# Supplementary Note: Sequential Edits to a Nanobody Directed at Flammeovirga ThiS

## Target, starting design and modelled pose

The target was ThiS, the thiamine biosynthesis protein from Flammeovirga, a small sulfur carrier; the sequence used may be one domain of it.

Target sequence: MNITVNNKSVSLPSAYSIAQLLEHMNISVARGTVAVAINDEIISKDLWEKHAITENDHVTIVAPAQGG

The binder was a nanobody (VHH) of 119 residues, numbered sequentially along the chain.

Starting binder sequence: EVQLVESGGGLVQPGGSLRLSCAASGRTDGIRIMGWFRQAPGQEREFVALINVRRGVTDYSDSAKGRFTISRDNAKNTVYLQMNSLKPEDTGVYFCAAKERSDNFDFYWGQGTQVTVSS

The predicted pose of the binder on its target:
Amino acid sequence: MNITVNNKSVSLPSAYSIAQLLEHMNISVARGTVAVAINDEIISKDLWEKHAITENDHVTIVAPAQGG
Amino acid sequence: EVQLVESGGGLVQPGGSLRLSCAASGRTDGIRIMGWFRQAPGQEREFVALINVRRGVTDYSDSAKGRFTISRDNAKNTVYLQMNSLKPEDTGVYFCAAKERSDNFDFYWGQGTQVTVSS
């Protein structure tokens, strides 16, 4: 399965939920400072475990960033 | 290109309220998501609130949920952040951000507005 994440190509071994994608990418969600949009639609964190990622989805992950 | 101008920051006592505004100008018809981020000295820039500009769907960080409300003026390219029950931990520079369509990853950022919560 091929998708983009933050405009970079990503190949997944199988169908992932949003929650599985975040774990696959080692993105911590514990502080509640992560947001996700798919195809320009914000997906609430309540839905991340159920929302299936599909072929050619454009995923935007907004996570805390620190230089250096 | 898009320009974002924030206003409404200031000094406020704990428990107080502030309303931030962000006006977008320029080529705004491609914007899909707008929102607010914040950064305190020595900390990572973190998401506070996001809104889909057409659908009105919102999301909040855990620290903002229940206290802050993001909204959009349908007649303008302006978003607001109503901040209630402010705490010293909310101190930082608040940035407006805008994102275009999915096939363009770039975020546009404002210059930021300082919010200081101190007694």
């Amino acid at each position: 399965m091929n998708i983009t994440v933050n405009n970079k190509s990503v190949s997944l071994p199988s169908a992932y939920s949003i929650a599985q994608l975040l774990e696959h990418m080692n993105i911590s969600v514990a502080r509640g400072t992560v947001a996700v949009a798919i195809n320009d639609e914000i997906i609430s964190k309540d839905l991340w475990e159920k929302h299936a990622i599909t072929e050619n989805d454009h995923v935007t992950i907004v996570a805390p960033a620190q230089g250096g | 290109e898009v320009q974002l101008v924030e206003s409404g920051g200031g000094l406020v006592q704990p428990g107080g309220s502030l309303r931030l505004s962000c006006a977008a100008s320029g080529r705004t018809d491609g914007i899909r998501i707008m929102g607010w981020f914040r950064q305190a000295p020595g900390q990572e820039r973190e998401f506070v609130a996001l809104i889909n500009v057409r659908r009105g769907v919102t999301d909040y960080s855990d620290s903002a949920k229940g206290r802050f409300t993001i909204s959009r003026d349908n007649a303008k390219n302006t978003v607001y952040l109503q901040m209630n029950s402010l705490k010293p931990e909310d101190t930082g520079v608040y940035f407006c951000a805008a994102k275009e369509r999915s096939d363009n990853f770039d975020f546009y950022w404002g210059q930021g507005t300082q919010v200081t919560v101190s007694s």

In the starting model, the binder's framework covered one side of the site. Glu44 formed a salt bridge with target Arg31 and lay against target Pro64, Ala65 and Gln66, while Phe47 packed on target Thr33, Val34 and Ala35. CDR1 and CDR2 met the target's Asp40-Glu41-Ile42 stretch: Arg32 rested on Asp40, Ile33 and Val57 on Ile42, and Arg55 paired with Glu41. In CDR3, Lys99 formed a salt bridge with target Asp40, Ser102 contacted Asp40 and His58, and Phe105 sat on Asn6 and Asn7.

All structures and rankings described here were computed; none was measured in an experiment. Each variant was compared with the parent, meaning the best-ranked design at that point.

## R54I

Arg54, in CDR2, had no steady contact with the target in the starting design. The edit replaced its long, charged side chain with a hydrophobic one. Carrying R54I, the binder was predicted to form an interaction with the target that matched the parent's, and the parent was kept. Ile54 also made no steady contact. The likely reason is that this side chain contributed little in either form.

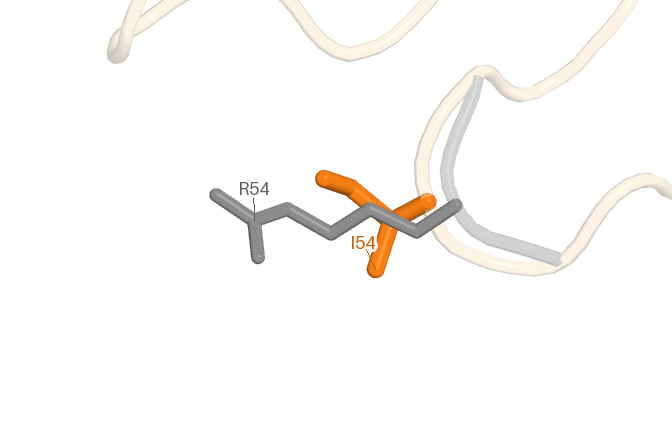
Close-up of R54I, with the old side chain in gray and the new one in orange; no target residue (blue) is close enough to be drawn. Only one of the repeated predictions is pictured each time, with dashes for its possible hydrogen bonds; the discussion ignores those that don't recur across predictions.

## I33E and K99E

This variant carried two edits. In the parent, Ile33 (CDR1) packed on target Ile42, and Lys99 (CDR3) formed a salt bridge with target Asp40 while resting on Thr60. Both became glutamate. With I33E and K99E, the binder was predicted to rank far below the parent, which stayed in place. The model no longer placed the binder confidently, so no replacement contacts could be read. Adding two negative charges near an acidic residue probably caused repulsion, but the pair does not show which edit did more harm.

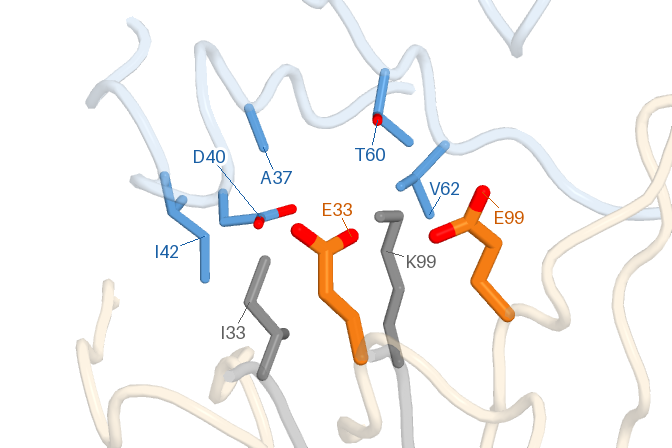
Close-up of I33E and K99E with target residues Ala37, Asp40, Ile42, Thr60 and Val62.

## D59T

Asp59, in CDR2, lay near target Ala35, Ile42, Ile43 and Lys45 without a firm contact. The D59T variant was built from the parent and was predicted to be the stronger binder, so D59T was carried forward. Thr59 packed on target Ile42. An uncharged side chain with a methyl group probably suits this largely hydrophobic neighborhood better than an acid does, even with a lysine nearby. In CDR3, Phe105 also gained a contact with target Thr60, and the backbone of Asp103 a hydrogen bond to Asn7.

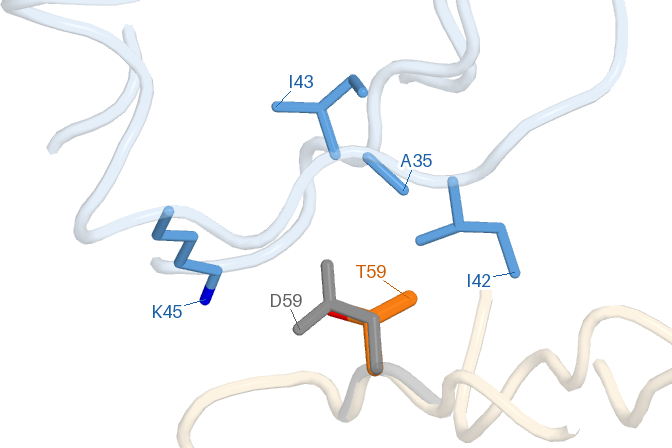
Close-up of D59T with target residues Ala35, Ile42, Ile43 and Lys45.

## R54P

In the new parent, Arg54 came near target Glu41 but made only a marginal contact. The edit put a rigid, uncharged proline there. Carrying R54P, the binder was predicted to interact with the target about as strongly as the parent, which was retained. Pro54 had no steady contact. As with isoleucine, losing the arginine seemed to cost little, despite the acidic residue nearby.

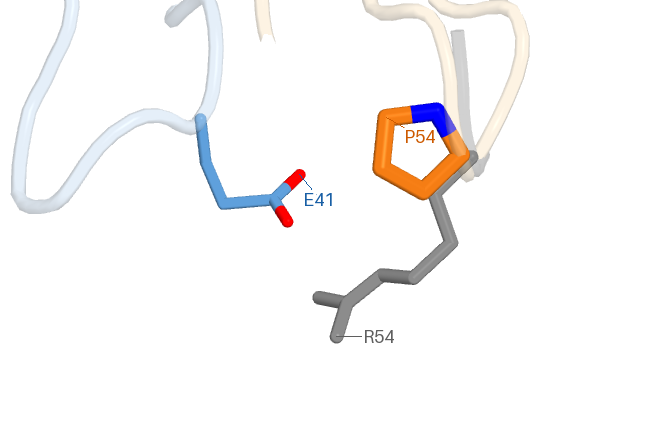
Close-up of R54P with target residue Glu41.

## F105L and F107D

Two CDR3 aromatics were edited together. Phe105 packed on target Asn6, Asn7 and Thr60, and Phe107 packed on target Val62. With F105L and F107D, the binder was predicted to rank far below the parent, and neither edit was kept. Leu105 held only Asn7, and Asp107 had no steady contact. Placing a charged group where an aromatic ring had met a valine is a plausible cause, though the two edits were not separated here.

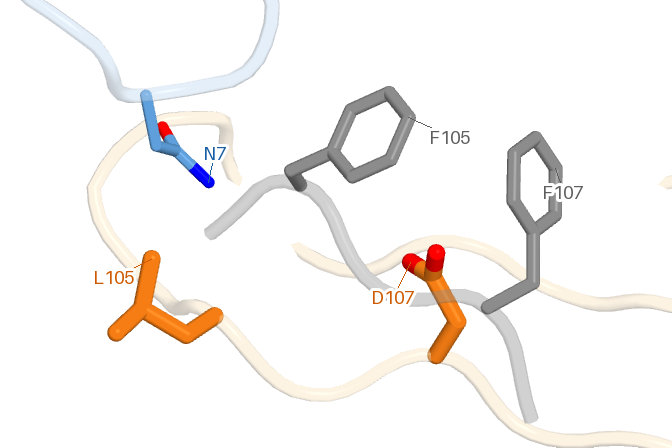
Close-up of F105L and F107D, with the old binder laid onto the new pose and target residue Asn7 drawn.

## D106N

Asp106, between those two aromatics, made no steady contact. The edit removed its negative charge while nearly preserving its size. The D106N variant was built from the parent and was predicted to be neither stronger nor weaker, so the parent stood. Asn106 also lacked a steady contact, which fits a side chain that takes little part in the interface.

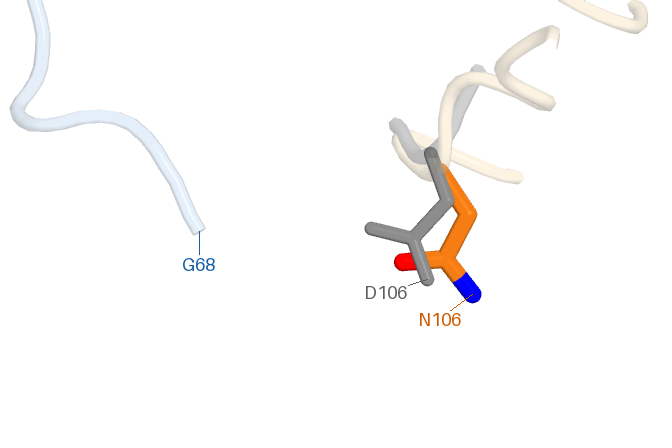
Close-up of D106N with target residue Gly68.

## I33H

Ile33 again packed on target Ile42 in the parent, and this time it was edited alone, to histidine. Carrying I33H, the binder was predicted to form a far weaker interaction than the parent, and the edit was dropped. The pose lost its confidence, leaving no dependable contacts to describe. A polar ring is probably a poor substitute for an aliphatic side chain facing an isoleucine.

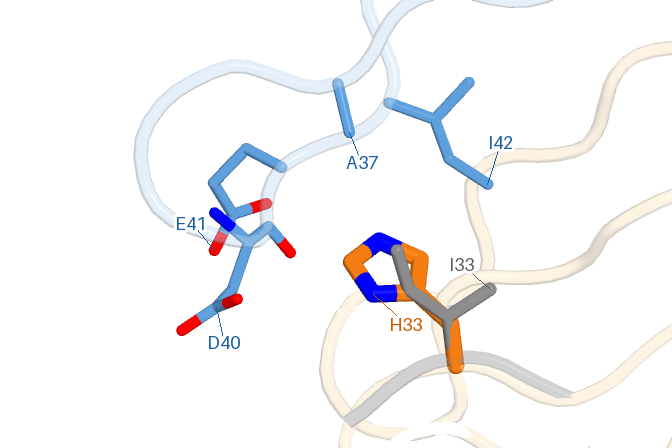
Close-up of I33H, with the variant laid onto the earlier design's pose and target residues Ala37, Asp40, Glu41 and Ile42 drawn.

## S102F

In the parent, the backbone of Ser102 (CDR3) formed a hydrogen bond to target Asp40. The edit exchanged a small polar side chain for a large aromatic one. With S102F, the binder was predicted to rank alongside the parent, which was kept. Phe102 retained the backbone hydrogen bond and packed on target Asn39, Asp40 and His58, but Phe105 lost its contact with Thr60 and Asp103 its hydrogen bond to Asn7. The gains and losses may have offset each other.

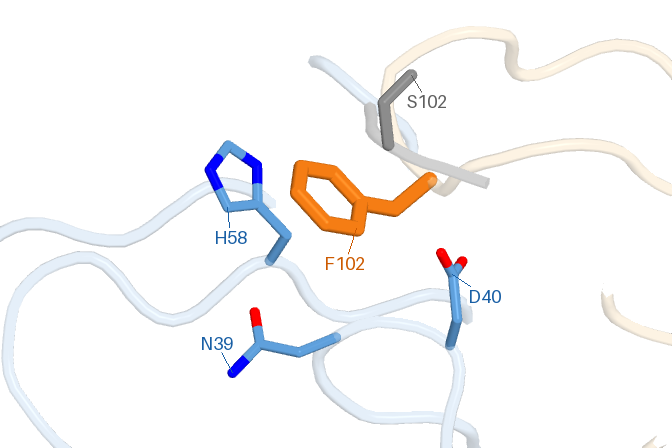
Close-up of S102F with target residues Asn39, Asp40 and His58.

## L50F

Leu50, in CDR2, sat close to target Ala35, Ile42 and Val62 with only light contact. The edit enlarged it to an aromatic ring. The L50F variant was built from the parent and was predicted to be much the weaker binder, so leucine was restored. Phe50 actually packed on Ala35 and Val62, so the listed contacts do not explain the drop. A bulkier ring may simply fit poorly in this spot.

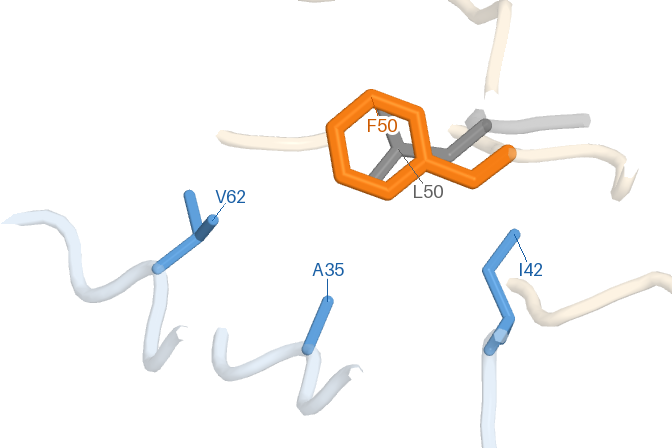
Close-up of L50F with target residues Ala35, Ile42 and Val62.

## R32Y

Arg32, in CDR1, packed on target Asp40. The edit replaced its positive charge with a neutral aromatic ring. Carrying R32Y, the binder was predicted to form a far weaker interaction than the parent, which remained in place. No confident placement survived. The loss of a positive charge beside an acidic target residue is the likeliest reason.

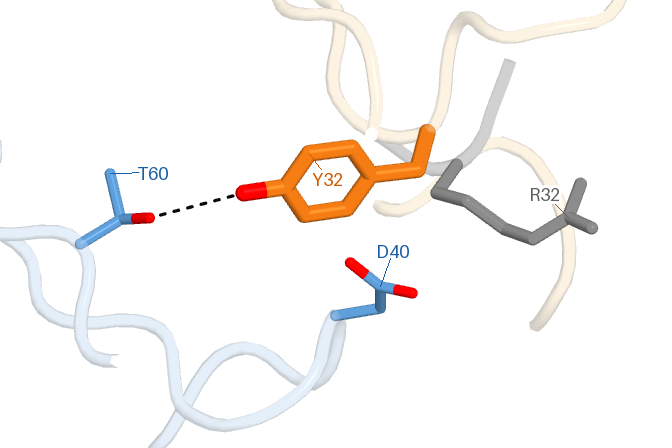
Close-up of R32Y with target residues Asp40 and Thr60.

## S102N

Ser102 was edited once more, now to a somewhat larger polar residue; its backbone hydrogen bond to target Asp40 was the contact at stake. With S102N, the binder was predicted to rank alongside the parent, and serine was kept. Asn102 made the same backbone hydrogen bond. Because the backbone supplies that bond, the side chain probably has some freedom here.

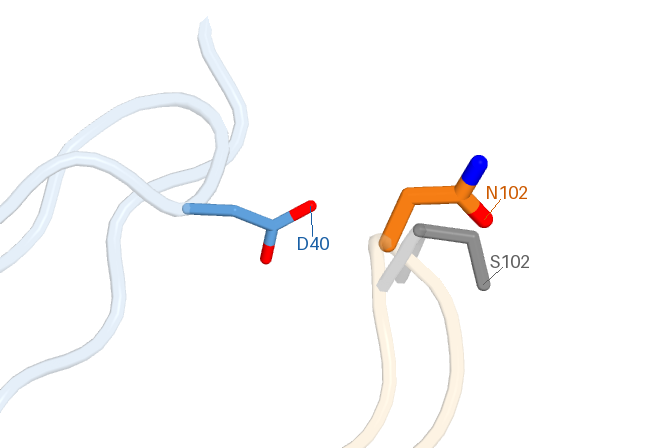
Close-up of S102N with target residue Asp40.

## E100D and F107L

Glu100 (CDR3) came only marginally near target Asp40, while Phe107 packed on target Val62. The first edit shortened an acid, and the second replaced an aromatic ring with an aliphatic chain. The variant with E100D and F107L was built from the parent and was predicted to be the weaker binder; neither edit was carried forward. Asp100 stayed marginal, and Leu107 had no steady contact. Losing the phenylalanine's packing on Val62 may account for the result, although the edits were tested only together.

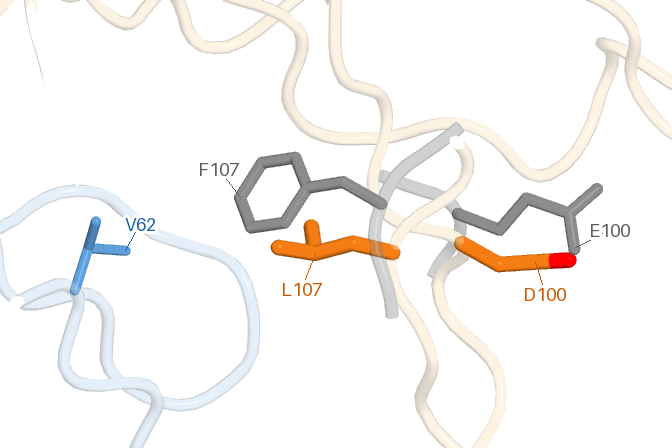
Close-up of E100D and F107L with target residue Val62.

## L50I

Leu50, still lightly touching target Ala35, Ile42 and Val62, was changed to its isomer, isoleucine. Carrying L50I, the binder was predicted to form a far weaker interaction than the parent, and leucine stayed. Ile50 packed on Ile42, but neighboring Ile33 lost its own contact with that residue. Since size and polarity hardly changed, the position appears sensitive to side-chain shape.

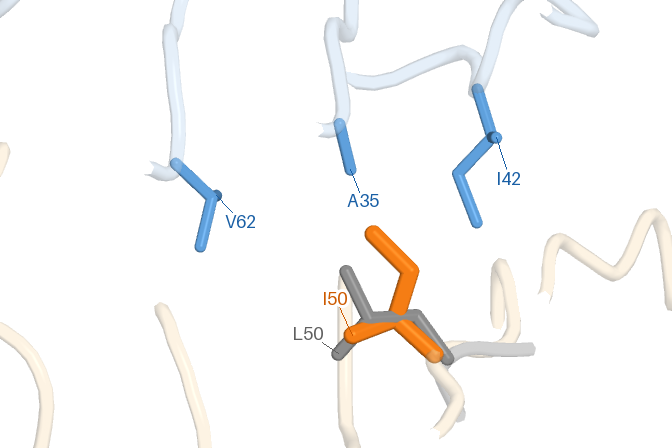
Close-up of L50I with target residues Ala35, Ile42 and Val62.

## R54Y and F105P

Arg54 lay marginally near target Glu41, and Phe105 packed on target Asn6, Asn7 and Thr60. The paired edits put an aromatic at the first position and proline at the second. With R54Y and F105P, the binder was predicted to rank alongside the parent, which was retained. Tyr54 made no steady contact, and Pro105 kept only Asn7. The contacts do not show why losing part of the Phe105 packing went unpunished; one edit may have masked the other.

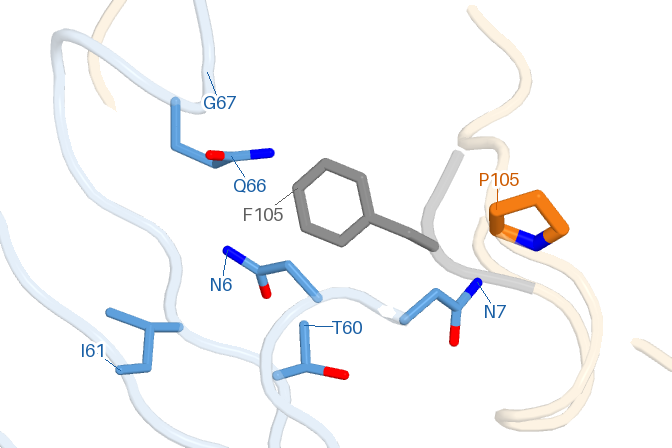
Close-up of F105P with target residues Asn6, Asn7, Thr60, Ile61, Gln66 and Gly67.

## N52S

Asn52, in CDR2, used its side chain to hydrogen-bond the backbone of target Asp40 and Ile42, and packed on Glu41 and Ile42. The edit shortened it to serine. The N52S variant was built from the parent and was predicted to be the stronger binder, so N52S joined D59T in the new parent. Ser52 formed a hydrogen bond to target Glu41 and still packed on Ile42. The bond count does not explain the gain; a smaller polar group may fit more easily.

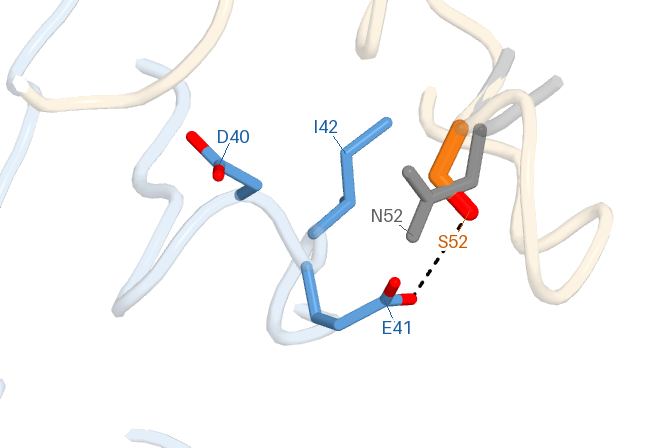
Close-up of N52S with target residues Asp40, Glu41 and Ile42.

## D103P and D106F

In this parent, neither Asp103 nor Asp106 (both CDR3) made a steady contact. The edits replaced one acid with proline and the other with phenylalanine. Carrying D103P and D106F, the binder was predicted to form a stronger interaction than the parent, and both edits were carried forward. Pro103 packed on target His58, while Phe106 had no steady contact; Ile33 also came to rest on Asp40. The new proline contact may have helped, but the effects of the two edits cannot be separated.

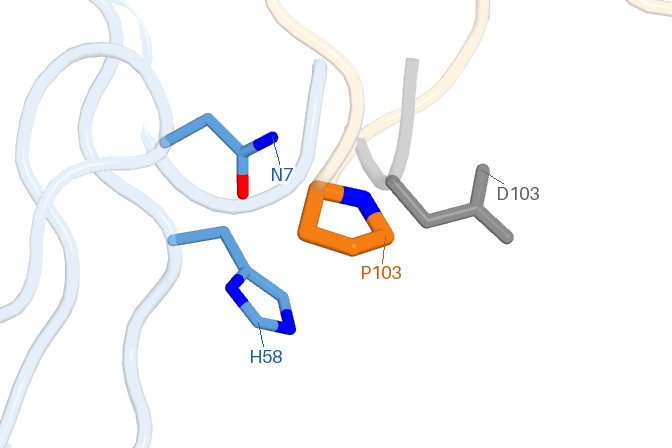
Close-up of D103P with target residues Asn7 and His58.

## S52N

Ser52 hydrogen-bonded target Glu41 and packed on Ile42. This edit restored the original asparagine in the updated parent. With S52N, the binder was predicted to rank below the parent, so serine stayed. Asn52 regained its hydrogen bonds to the backbone of Asp40 and Ile42, and salt bridges appeared from Glu46 to target Arg31 and from Arg55 to target Glu41. These added contacts do not explain the decline, but the result agrees with the earlier preference for the smaller serine.

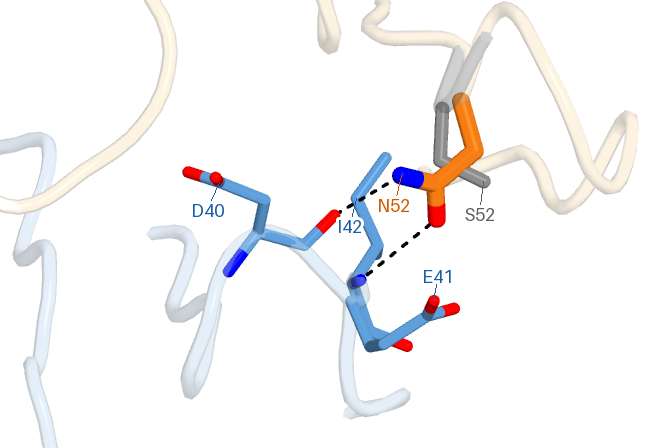
Close-up of S52N with target residues Asp40, Glu41 and Ile42.

## Final design

The best-ranked design carried D59T, N52S, D103P and D106F, and was predicted to be a far stronger binder than the starting design. Its modelled interface was confident.

Final binder sequence: EVQLVESGGGLVQPGGSLRLSCAASGRTDGIRIMGWFRQAPGQEREFVALISVRRGVTTYSDSAKGRFTISRDNAKNTVYLQMNSLKPEDTGVYFCAAKERSPNFFFYWGQGTQVTVSS

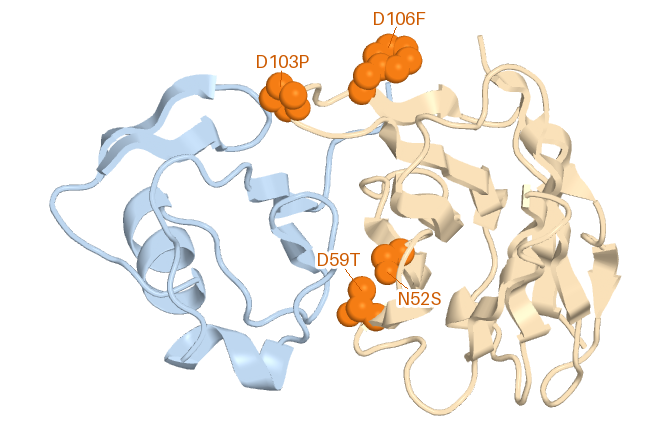
The whole final complex, with the target in pale blue, the binder in pale orange, and the side chains that differ from the start as orange spheres.

## What this target wants from a binder

The predictions favored a binder that matched the target's Asp40-Glu41-Ile42 stretch in both charge and greasiness. Facing Asp40, they favored a positive side chain at position 32, where tyrosine failed. Lys99 formed a salt bridge with the same aspartate, but its replacement was tested only alongside I33E. Facing Ile42, position 33 called for an aliphatic residue, since histidine alone was heavily penalized, and position 59 favored threonine over aspartate.

Position 50 favored leucine specifically: both phenylalanine and isoleucine fared far worse, even with added contacts. Position 52 favored a small polar serine over asparagine in both directions tested. Phe107, against Val62, appeared worth keeping, although both of its replacements came with a second edit.

Other positions were more forgiving. Arg54 could be replaced without predicted loss, and Ser102 tolerated asparagine or phenylalanine while its backbone held Asp40. Position 105 remained unresolved, because its edits were always paired. Proline at 103 and phenylalanine at 106 were favored as a pair, with the proline touching His58.

The predictions advised against placing acids close to Asp40, polar groups against Ile42, or new shapes at position 50. They also cautioned against judging a variant by its number of contacts, which several times failed to follow the predicted ranking.